# Reviewing a minibinder against a Bacillales DUF2188 domain-containing protein

This site asks a binder to cover nonpolar surface while accommodating the charged groups that run through it. The target, a DUF2188 domain-containing protein from Bacillales, presents a helix, several strands and their neighboring loops, where tyrosine, proline, isoleucine and leucine lie among arginines and acidic residues. Covering a hydrocarbon is generally favorable, whereas covering a charge is costly unless a polar partner replaces the displaced water.

Target sequence: MPWNNQDYPDSFKNLDDPVREKAIDIANALVRDGYEDSRAIPIALDRAREYVHGDDDGGRPVYEVREDGEEWVLRKKGSDRAILREDTKDDLLDKAKPRINDENGVLKIYKGDGELEDTLYEG

Starting minibinder, 64 residues: MTANERIARLLKENPEYFRELILFGKMPISDAVVKAFAAEIAKKLGVNAEDLWRFQDRYVARNQ

Folding the sequences together gives this model.
């Protein structure tokens, strides 16, 4: 049975109303797509908070390109997760530039020694 | 056998866990949620949670 405003997971009980409503919508969609409740509930909570309270101060996301060992890595600033990994800087940048431009992000490119080399899309 | 080689072997032997690991690694959810899901899978496979998360992170980033 799908969740609703009268019957929702216990973990949603202390959410602000707009966050809870969004979390219910996302959780129902995930269960419809075949997710177990144990997966759907944490995902829905996380995505609902971002949807309602995500950075809407007009700030643009910042992405960083750095060397990591013998590879080059694209990460969002503030995240430990790699978005892309490639064997060469050129291969990484070929994929990263259009993706970050399309997302309206700022792309900071670092040298192998850790110094900033260039910043793209800043304007 | 390295930790990465052992993890790769275990994931081949457990394709449902491998599919979940990749699916969650691609989701636009917070680092904390992804790491929590990876830790649950690591416990079921009997591997170190950080090793599995690093494997997932690298695999997803290279197979975008």
């Amino acid at each position: 049975m799908p969740w609703n405003n009268q019957d929702y997971p216990d973990s949603f009980k202390n959410l602000d109303d707009p966050v809870r409503e969004k979390a219910i919508d996302i959780a129902n969609a995930l269960v419809r797509d075949g997710y177990e409740d144990s997966r759907a509930i944490p995902i829905a909570l996380d995505r609902a908070r971002e949807y309602v309270h995500g950075d809407d101060d007009g700030g643009r996301p910042v992405y960083e390109v750095r060397e990591d060992g013998e590879e080059w890595v694209l990460r969002k600033k503030g995240s430990d997760r790699a978005i892309l990994r490639e064997d060469t800087k050129d291969d990484l940048l070929d994929k990263a530039k259009p993706r970050i431009n399309d997302e309206n992000g700022v792309l900071k490119i670092y040298k192998g020694d850790g110094e900033l080399e260039d910043t793209l899309y800043e304007g | 056998m390295t930790a990465n080689e052992r993890i790769a072997r275990l994931l081949k032997e457990n394709p449902e866990y491998f599919r979940e690991l990749i699916l969650f690694g691609k989701m636009p959810i917070s680092d904390a949620v992804v790491k929590a899901f990876a830790a649950e899978i690591a416990k079921k496979l009997g591997v170190n949670a950080e090793d599995l998360w690093r494997f997932q992170d690298r695999y997803v980033a290279r197979n975008q």

All structures and outcomes here are computed rather than measured, so every effect on binding is a prediction.

The binder meets the target with helices 2, 3 and 4, the loop between helices 2 and 3, and its C-terminal end. Every substitution is in the binder. Each mutant is made from and compared with the template, meaning the best design so far, which at first is the starting sequence.

## Valine 33 to alanine

Changing valine 33 to alanine is strongly disfavored by the calculation. In helix 3, Val33 rests against target Asp46, while alanine keeps no consistent contact. Removing the two methyl groups probably leaves the side chain too short to reach.

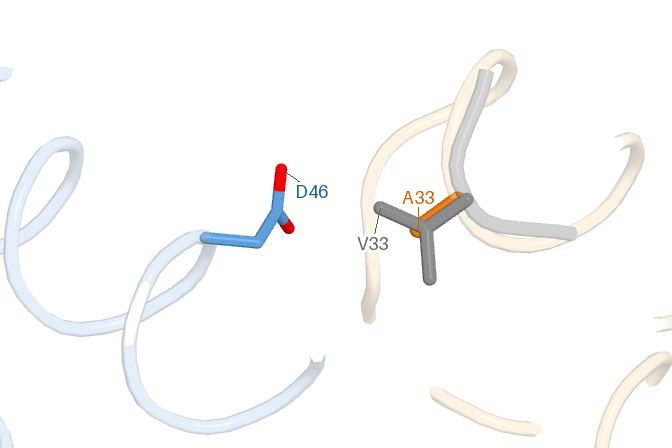
Valine 33 to alanine beside target Asp46, with the old side chain in gray, the new one in orange and the target residue in blue. Only one of the repeated predictions is pictured each time, with dashes for its possible hydrogen bonds; a bond that most other predictions lack is treated as absent in the text.

## Methionine 27 to phenylalanine

The methionine 27 to phenylalanine mutant ranks far lower. From the binder's loop, Met27 lies against target Tyr35 and Ile43, and its backbone hydrogen-bonds to target Arg81. The mutant cannot be placed reliably on the target, perhaps because a rigid ring cannot follow the path of a flexible methionine.

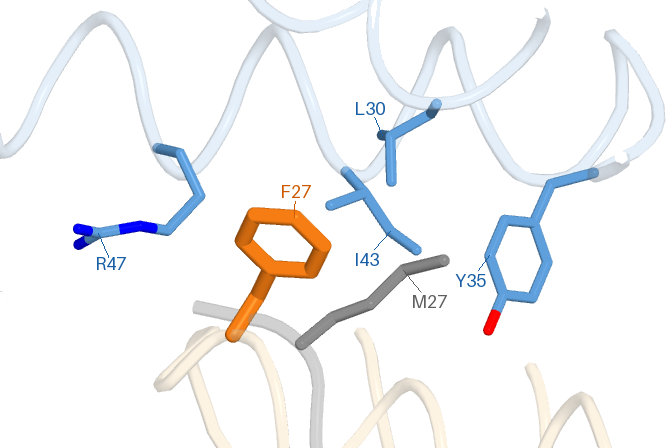
Methionine 27 to phenylalanine, with target Leu30, Tyr35, Ile43 and Arg47.

## Glutamine 64 to isoleucine

At the C terminus, glutamine 64 to isoleucine ranks far below the template. Gln64 leans on target Leu84, which isoleucine only grazes. Elsewhere, binder Lys35 and Trp53 lose their contacts with target Asp80, and binder Asp31 trades packing against target Arg81 for a salt bridge. Backbone hydrogen bonds to target Arg85 and Arg99 also appear, and this mix offers no clear cause for the drop.

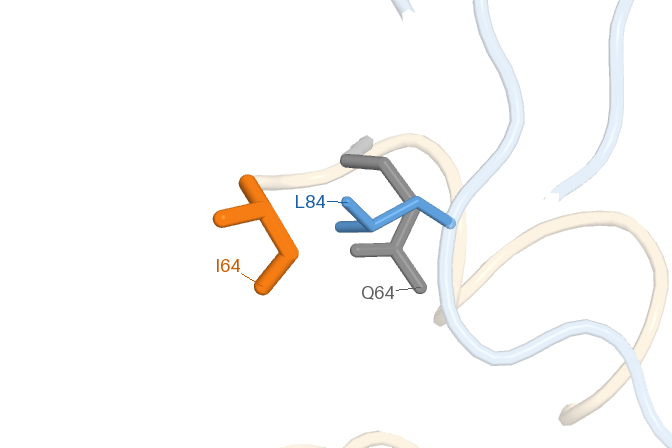
Glutamine 64 to isoleucine near target Leu84, with the old binder laid onto the new pose.

## Valine 34 to methionine

The calculation strongly disfavors valine 34 to methionine. Val34, in helix 3, sits against target Arg81, and with methionine the binding mode becomes uncertain. There may be too little room here for a longer side chain.

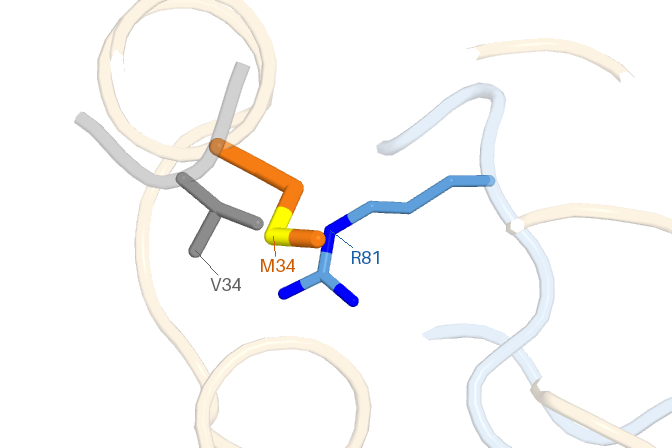
Valine 34 to methionine beside target Arg81.

## Aspartate 57 to asparagine

Changing aspartate 57 to asparagine puts the design much lower in the ranking. In helix 4, Asp57 contacts target Arg81 and Ala82 and hydrogen-bonds to the backbone of the latter. Asparagine retains only the Arg81 contact, and binder Lys35 and Trp53 let go of target Asp80, although some new contacts form elsewhere. Since the two side chains are similar in size, the carboxylate's charge or hydrogen bonding probably matters.

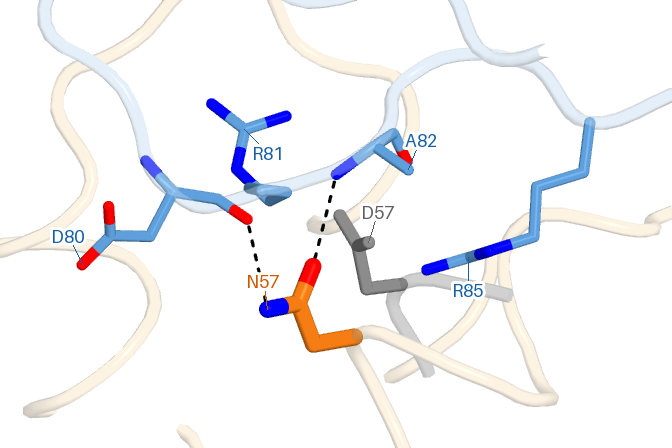
Aspartate 57 to asparagine, with target Asp80, Arg81, Ala82 and Arg85.

## Alanine 61 to glutamate

Alanine 61 to glutamate is heavily disfavored. Ala61, in helix 4, nestles against target Ala82, Leu84 and Arg85, close enough for a hydrogen bond between its backbone and that of Arg85. The mutant yields no dependable complex, suggesting that a larger, charged group obstructs this approach.

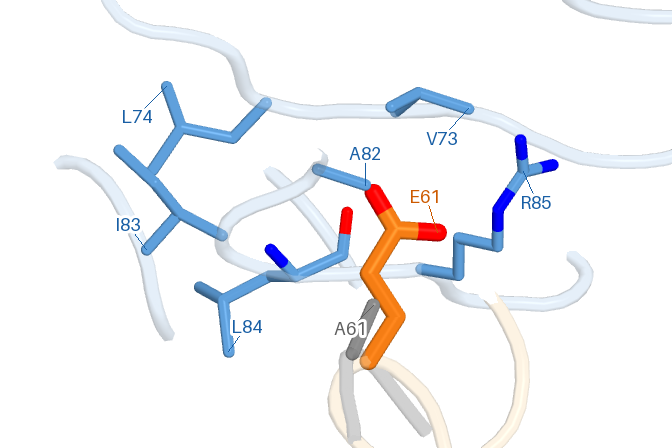
Alanine 61 to glutamate, laid onto the earlier design's pose, with target Val73, Leu74 and Ala82 through Arg85.

## Aspartate 57 to tyrosine

The aspartate 57 to tyrosine substitution ranks far lower. Aspartate fits against target Arg81 and Ala82, whereas the tyrosine mutant has no trustworthy placement. Added bulk could contribute, but the asparagine result suggests that losing the carboxylate is damaging enough.

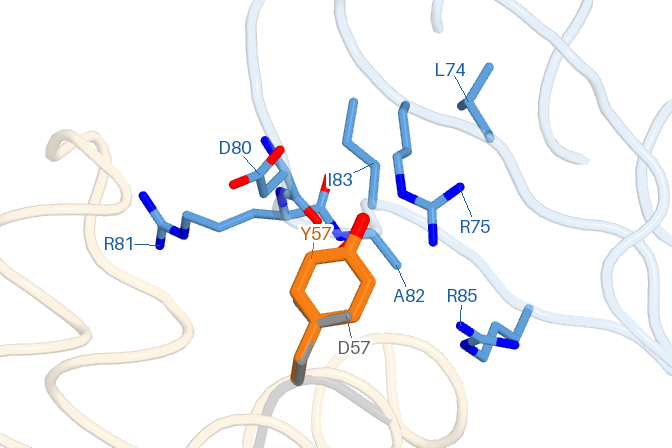
Aspartate 57 to tyrosine, laid onto the earlier design's pose, among target residues including Arg75, Arg81, Ala82 and Arg85.

## Glutamate 40 to aspartate

Glutamate 40 to aspartate is favored by the calculation. Both acids form a salt bridge from helix 3 to target Arg39, so the contacts alone do not explain the gain. One possibility is that the shorter side chain gives up less freedom on pairing. This mutant becomes the template.

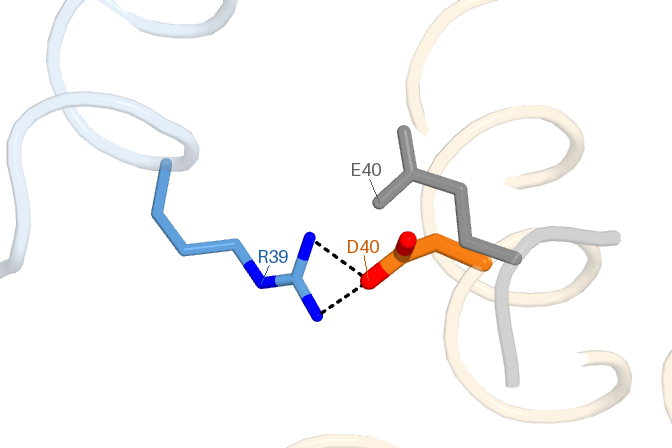
Glutamate 40 to aspartate beside target Arg39.

## Alanine 61 to leucine

Alanine 61 to leucine ranks lower than the Asp40 template. Leucine holds neither alanine's packing against target Ala82, Leu84 and Arg85 nor its backbone hydrogen bond. Other contacts with target Asp80 and Arg81 disappear, while new ones form with target Ile43, Tyr63 and Arg99. The binder appears to shift to make room for the larger residue.

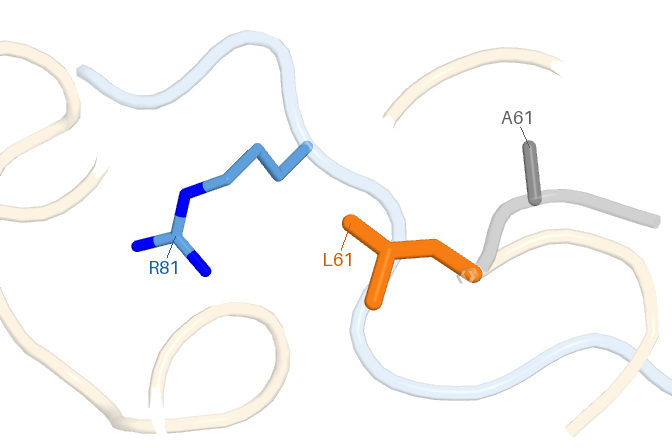
Alanine 61 to leucine with target Arg81, the old binder laid onto the new pose.

## Isoleucine 41 to alanine

Changing isoleucine 41 to alanine leaves the ranking essentially unchanged. Ile41, in helix 3, only brushes target Arg39, and alanine makes no lasting contact, so there seems to be little to lose. The template keeps isoleucine.

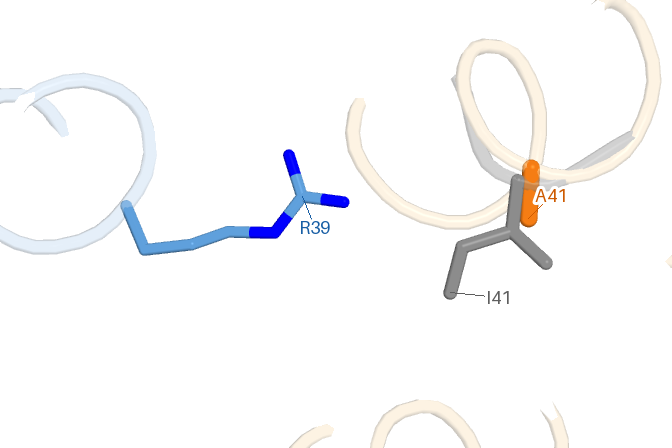
Isoleucine 41 to alanine near target Arg39.

## Methionine 27 to tyrosine

Methionine 27 to tyrosine is strongly disfavored. Methionine's fit against target Tyr35 and Ile43 again gives way to an uncertain complex. Phenylalanine behaves the same way, which points to the shared ring more than to tyrosine's hydroxyl.

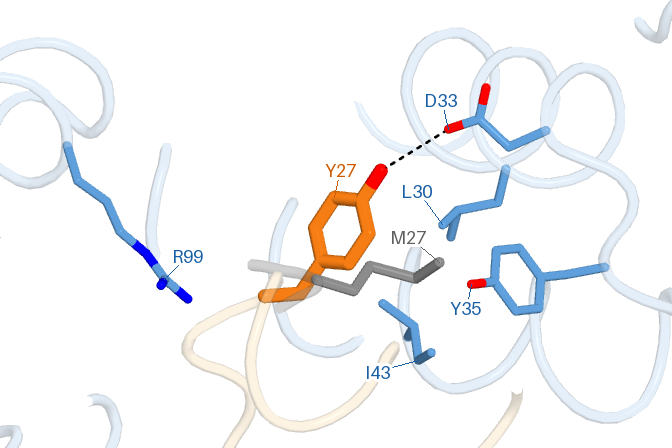
Methionine 27 to tyrosine, with target Leu30, Asp33, Tyr35, Ile43 and Arg99.

## Isoleucine 29 to tyrosine

The isoleucine 29 to tyrosine mutant falls far below the template. In the binder's loop, Ile29 lies against target Arg47 and makes a backbone hydrogen bond to target Arg81. Tyrosine keeps both and also reaches target Leu30 and Ile43. However, binder Phe24 parts from target Arg39, binder Met27 parts from target Ile43, and binder Ser30 loses its backbone hydrogen bond to target Asp46. The ring seems to gain contact at its neighbors' expense.

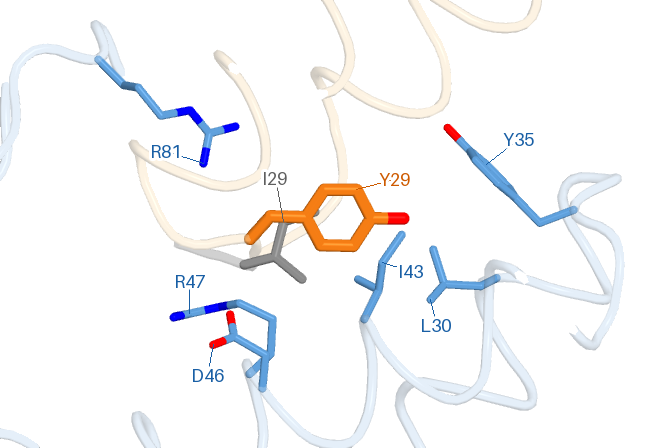
Isoleucine 29 to tyrosine, with target Leu30, Tyr35, Ile43, Asp46, Arg47 and Arg81.

## Alanine 61 to serine

Alanine 61 to serine ranks about level with the template. Serine preserves the contacts with target Ala82 and Leu84 and the backbone hydrogen bond to target Arg85, and it replaces packing against that arginine with another hydrogen bond. Binder Asp57 gains a salt bridge to the same arginine, and binder Trp53 meets target Arg81, without a net benefit. Set beside glutamate and leucine, this suggests that small size is the main requirement. Alanine stays in the template.

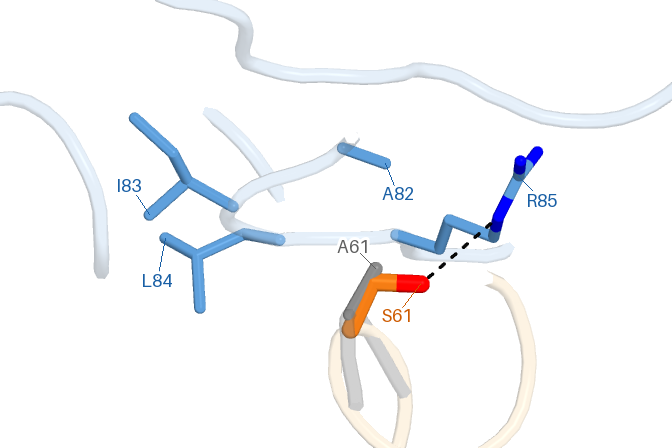
Alanine 61 to serine, with target Ala82, Ile83, Leu84 and Arg85.

## Aspartate 57 to histidine

The calculation heavily disfavors aspartate 57 to histidine. Aspartate hydrogen-bonds to the backbone of target Ala82, but the mutant is placed too uncertainly to assign contacts. Amide, phenol and imidazole side chains all fare poorly, consistent with a preference for a compact acid near the target's arginines.

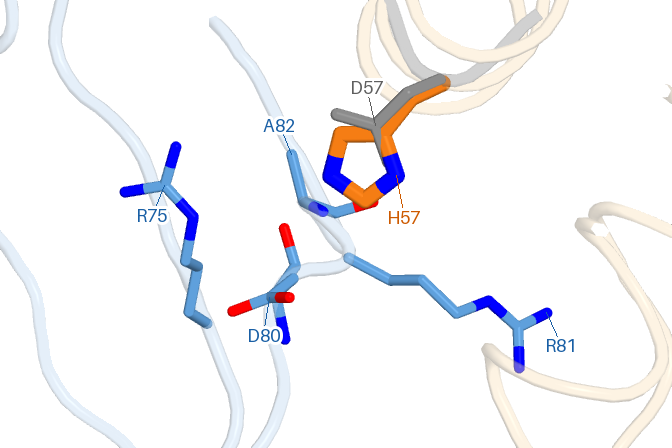
Aspartate 57 to histidine, laid onto the earlier design's pose, with target Arg75, Asp80, Arg81 and Ala82.

## Phenylalanine 37 to isoleucine

Phenylalanine 37 to isoleucine ranks lower. From helix 3, the ring spans target Arg39, Pro42 and Ile43, of which isoleucine reaches only the arginine. Binder Phe24 picks up contact with target Ile43, but apparently cannot make up for the lost aromatic surface.

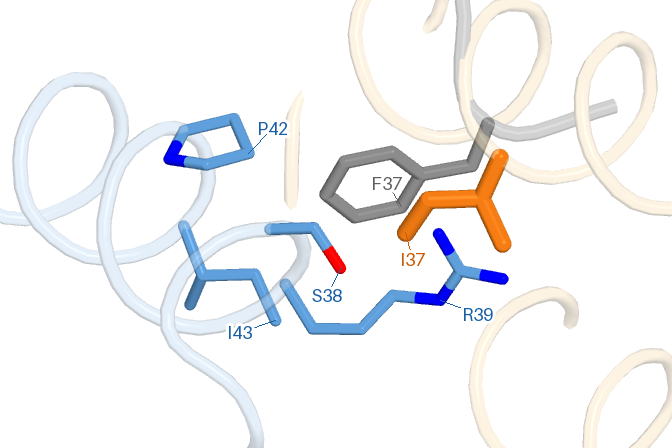
Phenylalanine 37 to isoleucine, with target Ser38, Arg39, Pro42 and Ile43.

## Glutamine 64 to phenylalanine

Glutamine 64 to phenylalanine is strongly favored by the calculation. In this template, Gln64 only skims target Ile83, Leu84 and Arg99, and phenylalanine has no persistent target contact. Elsewhere, binder Lys26 settles against target Ile83 and hydrogen-bonds to its backbone, while approaching the like charge of target Arg99. Binder Lys35 and Trp53 release target Asp80, and binder Asp31 loses its packing against target Arg81.

The benefit may be indirect, but the contacts do not establish its cause. Isoleucine at this position, tried before Asp40 was present, loses the same contacts elsewhere with the opposite outcome. Phe64 joins Asp40 in the template.

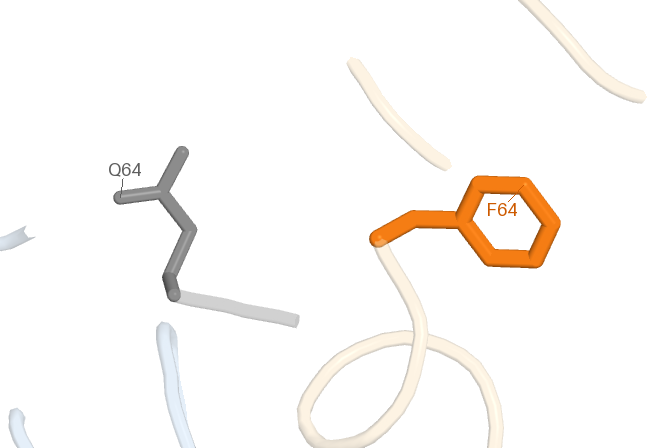
Glutamine 64 to phenylalanine, with the old binder laid onto the new pose and no target residue close enough to draw.

## Arginine 58 to glutamate

Changing arginine 58 to glutamate lowers the ranking. Arg58, in helix 4, forms a salt bridge with target Glu71 and lies along target Arg85 despite their like charges. Glutamate loses the bridge and scarcely reaches the arginine, so the lost interactions seem to outweigh any relief from repulsion.

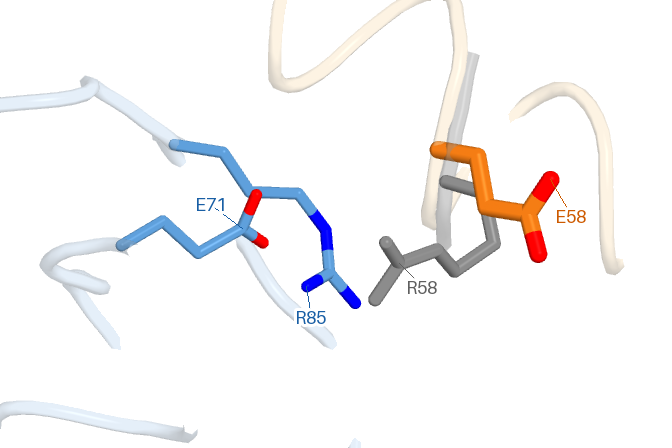
Arginine 58 to glutamate, with target Glu71 and Arg85.

## Glutamate 20 to arginine

Glutamate 20 to arginine ranks far lower. Glu20, in helix 2, forms a salt bridge with target Arg39, and reversing its charge leaves no reliable bound arrangement. Turning an attraction into a repulsion is the likely reason.

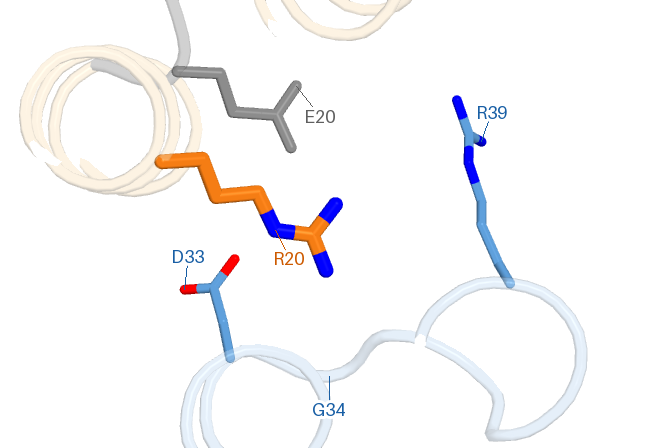
Glutamate 20 to arginine, with target Asp33, Gly34 and Arg39.

## What this target wants from a binder

The best design combines glutamate 40 to aspartate with glutamine 64 to phenylalanine. It ranks far higher than the start, and its interface is predicted with confidence.

Final sequence: MTANERIARLLKENPEYFRELILFGKMPISDAVVKAFAADIAKKLGVNAEDLWRFQDRYVARNF

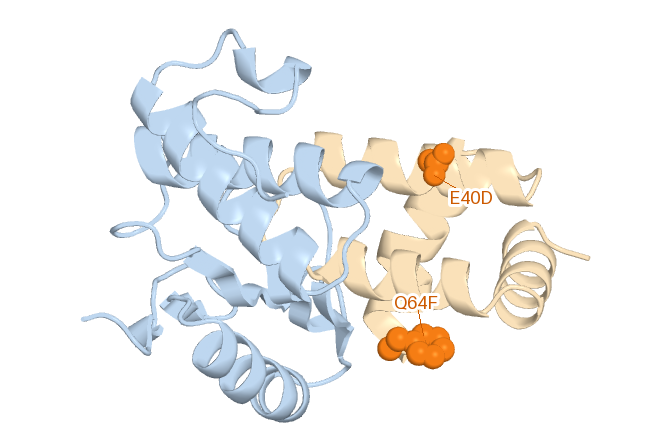
The whole final complex, with the target in pale blue, the binder in pale orange and the side chains that differ from the start, Asp40 and Phe64, as orange spheres.

Around the target's helix, the predictions favor nonpolar side chains of closely matched shape. Binder Met27 and Phe37 cover target Tyr35, Pro42 and Ile43, while binder Ile29 and Val33 meet target Arg47 and Asp46. Binder Val34 suits the space beside target Arg81. Binder Leu23, Phe24, Ser30 and Asp31 also line the interface, though no substitution tests them.

Among the charges, the predictions favor acids facing target Arg39, with glutamate at binder position 20 and aspartate at 40. In helix 4 they favor Asp57 near target Ala82 and Arg85, Arg58 opposite target Glu71, and alanine or serine at 61, where the two backbones meet. Phenylalanine is the preferred residue of those tried at binder position 64, for reasons that remain unclear, and position 41 tolerates alanine.

The binder substitutions that the predictions argue against are aromatic rings at 27 or 29, alanine at 33, methionine at 34, isoleucine at 37 or 64, larger residues at 61, loss of the acid at 57, and charge reversal at 20 or 58. Judge any new contact together with what its neighbors lose, since a side chain that touches more of the target can still weaken predicted binding.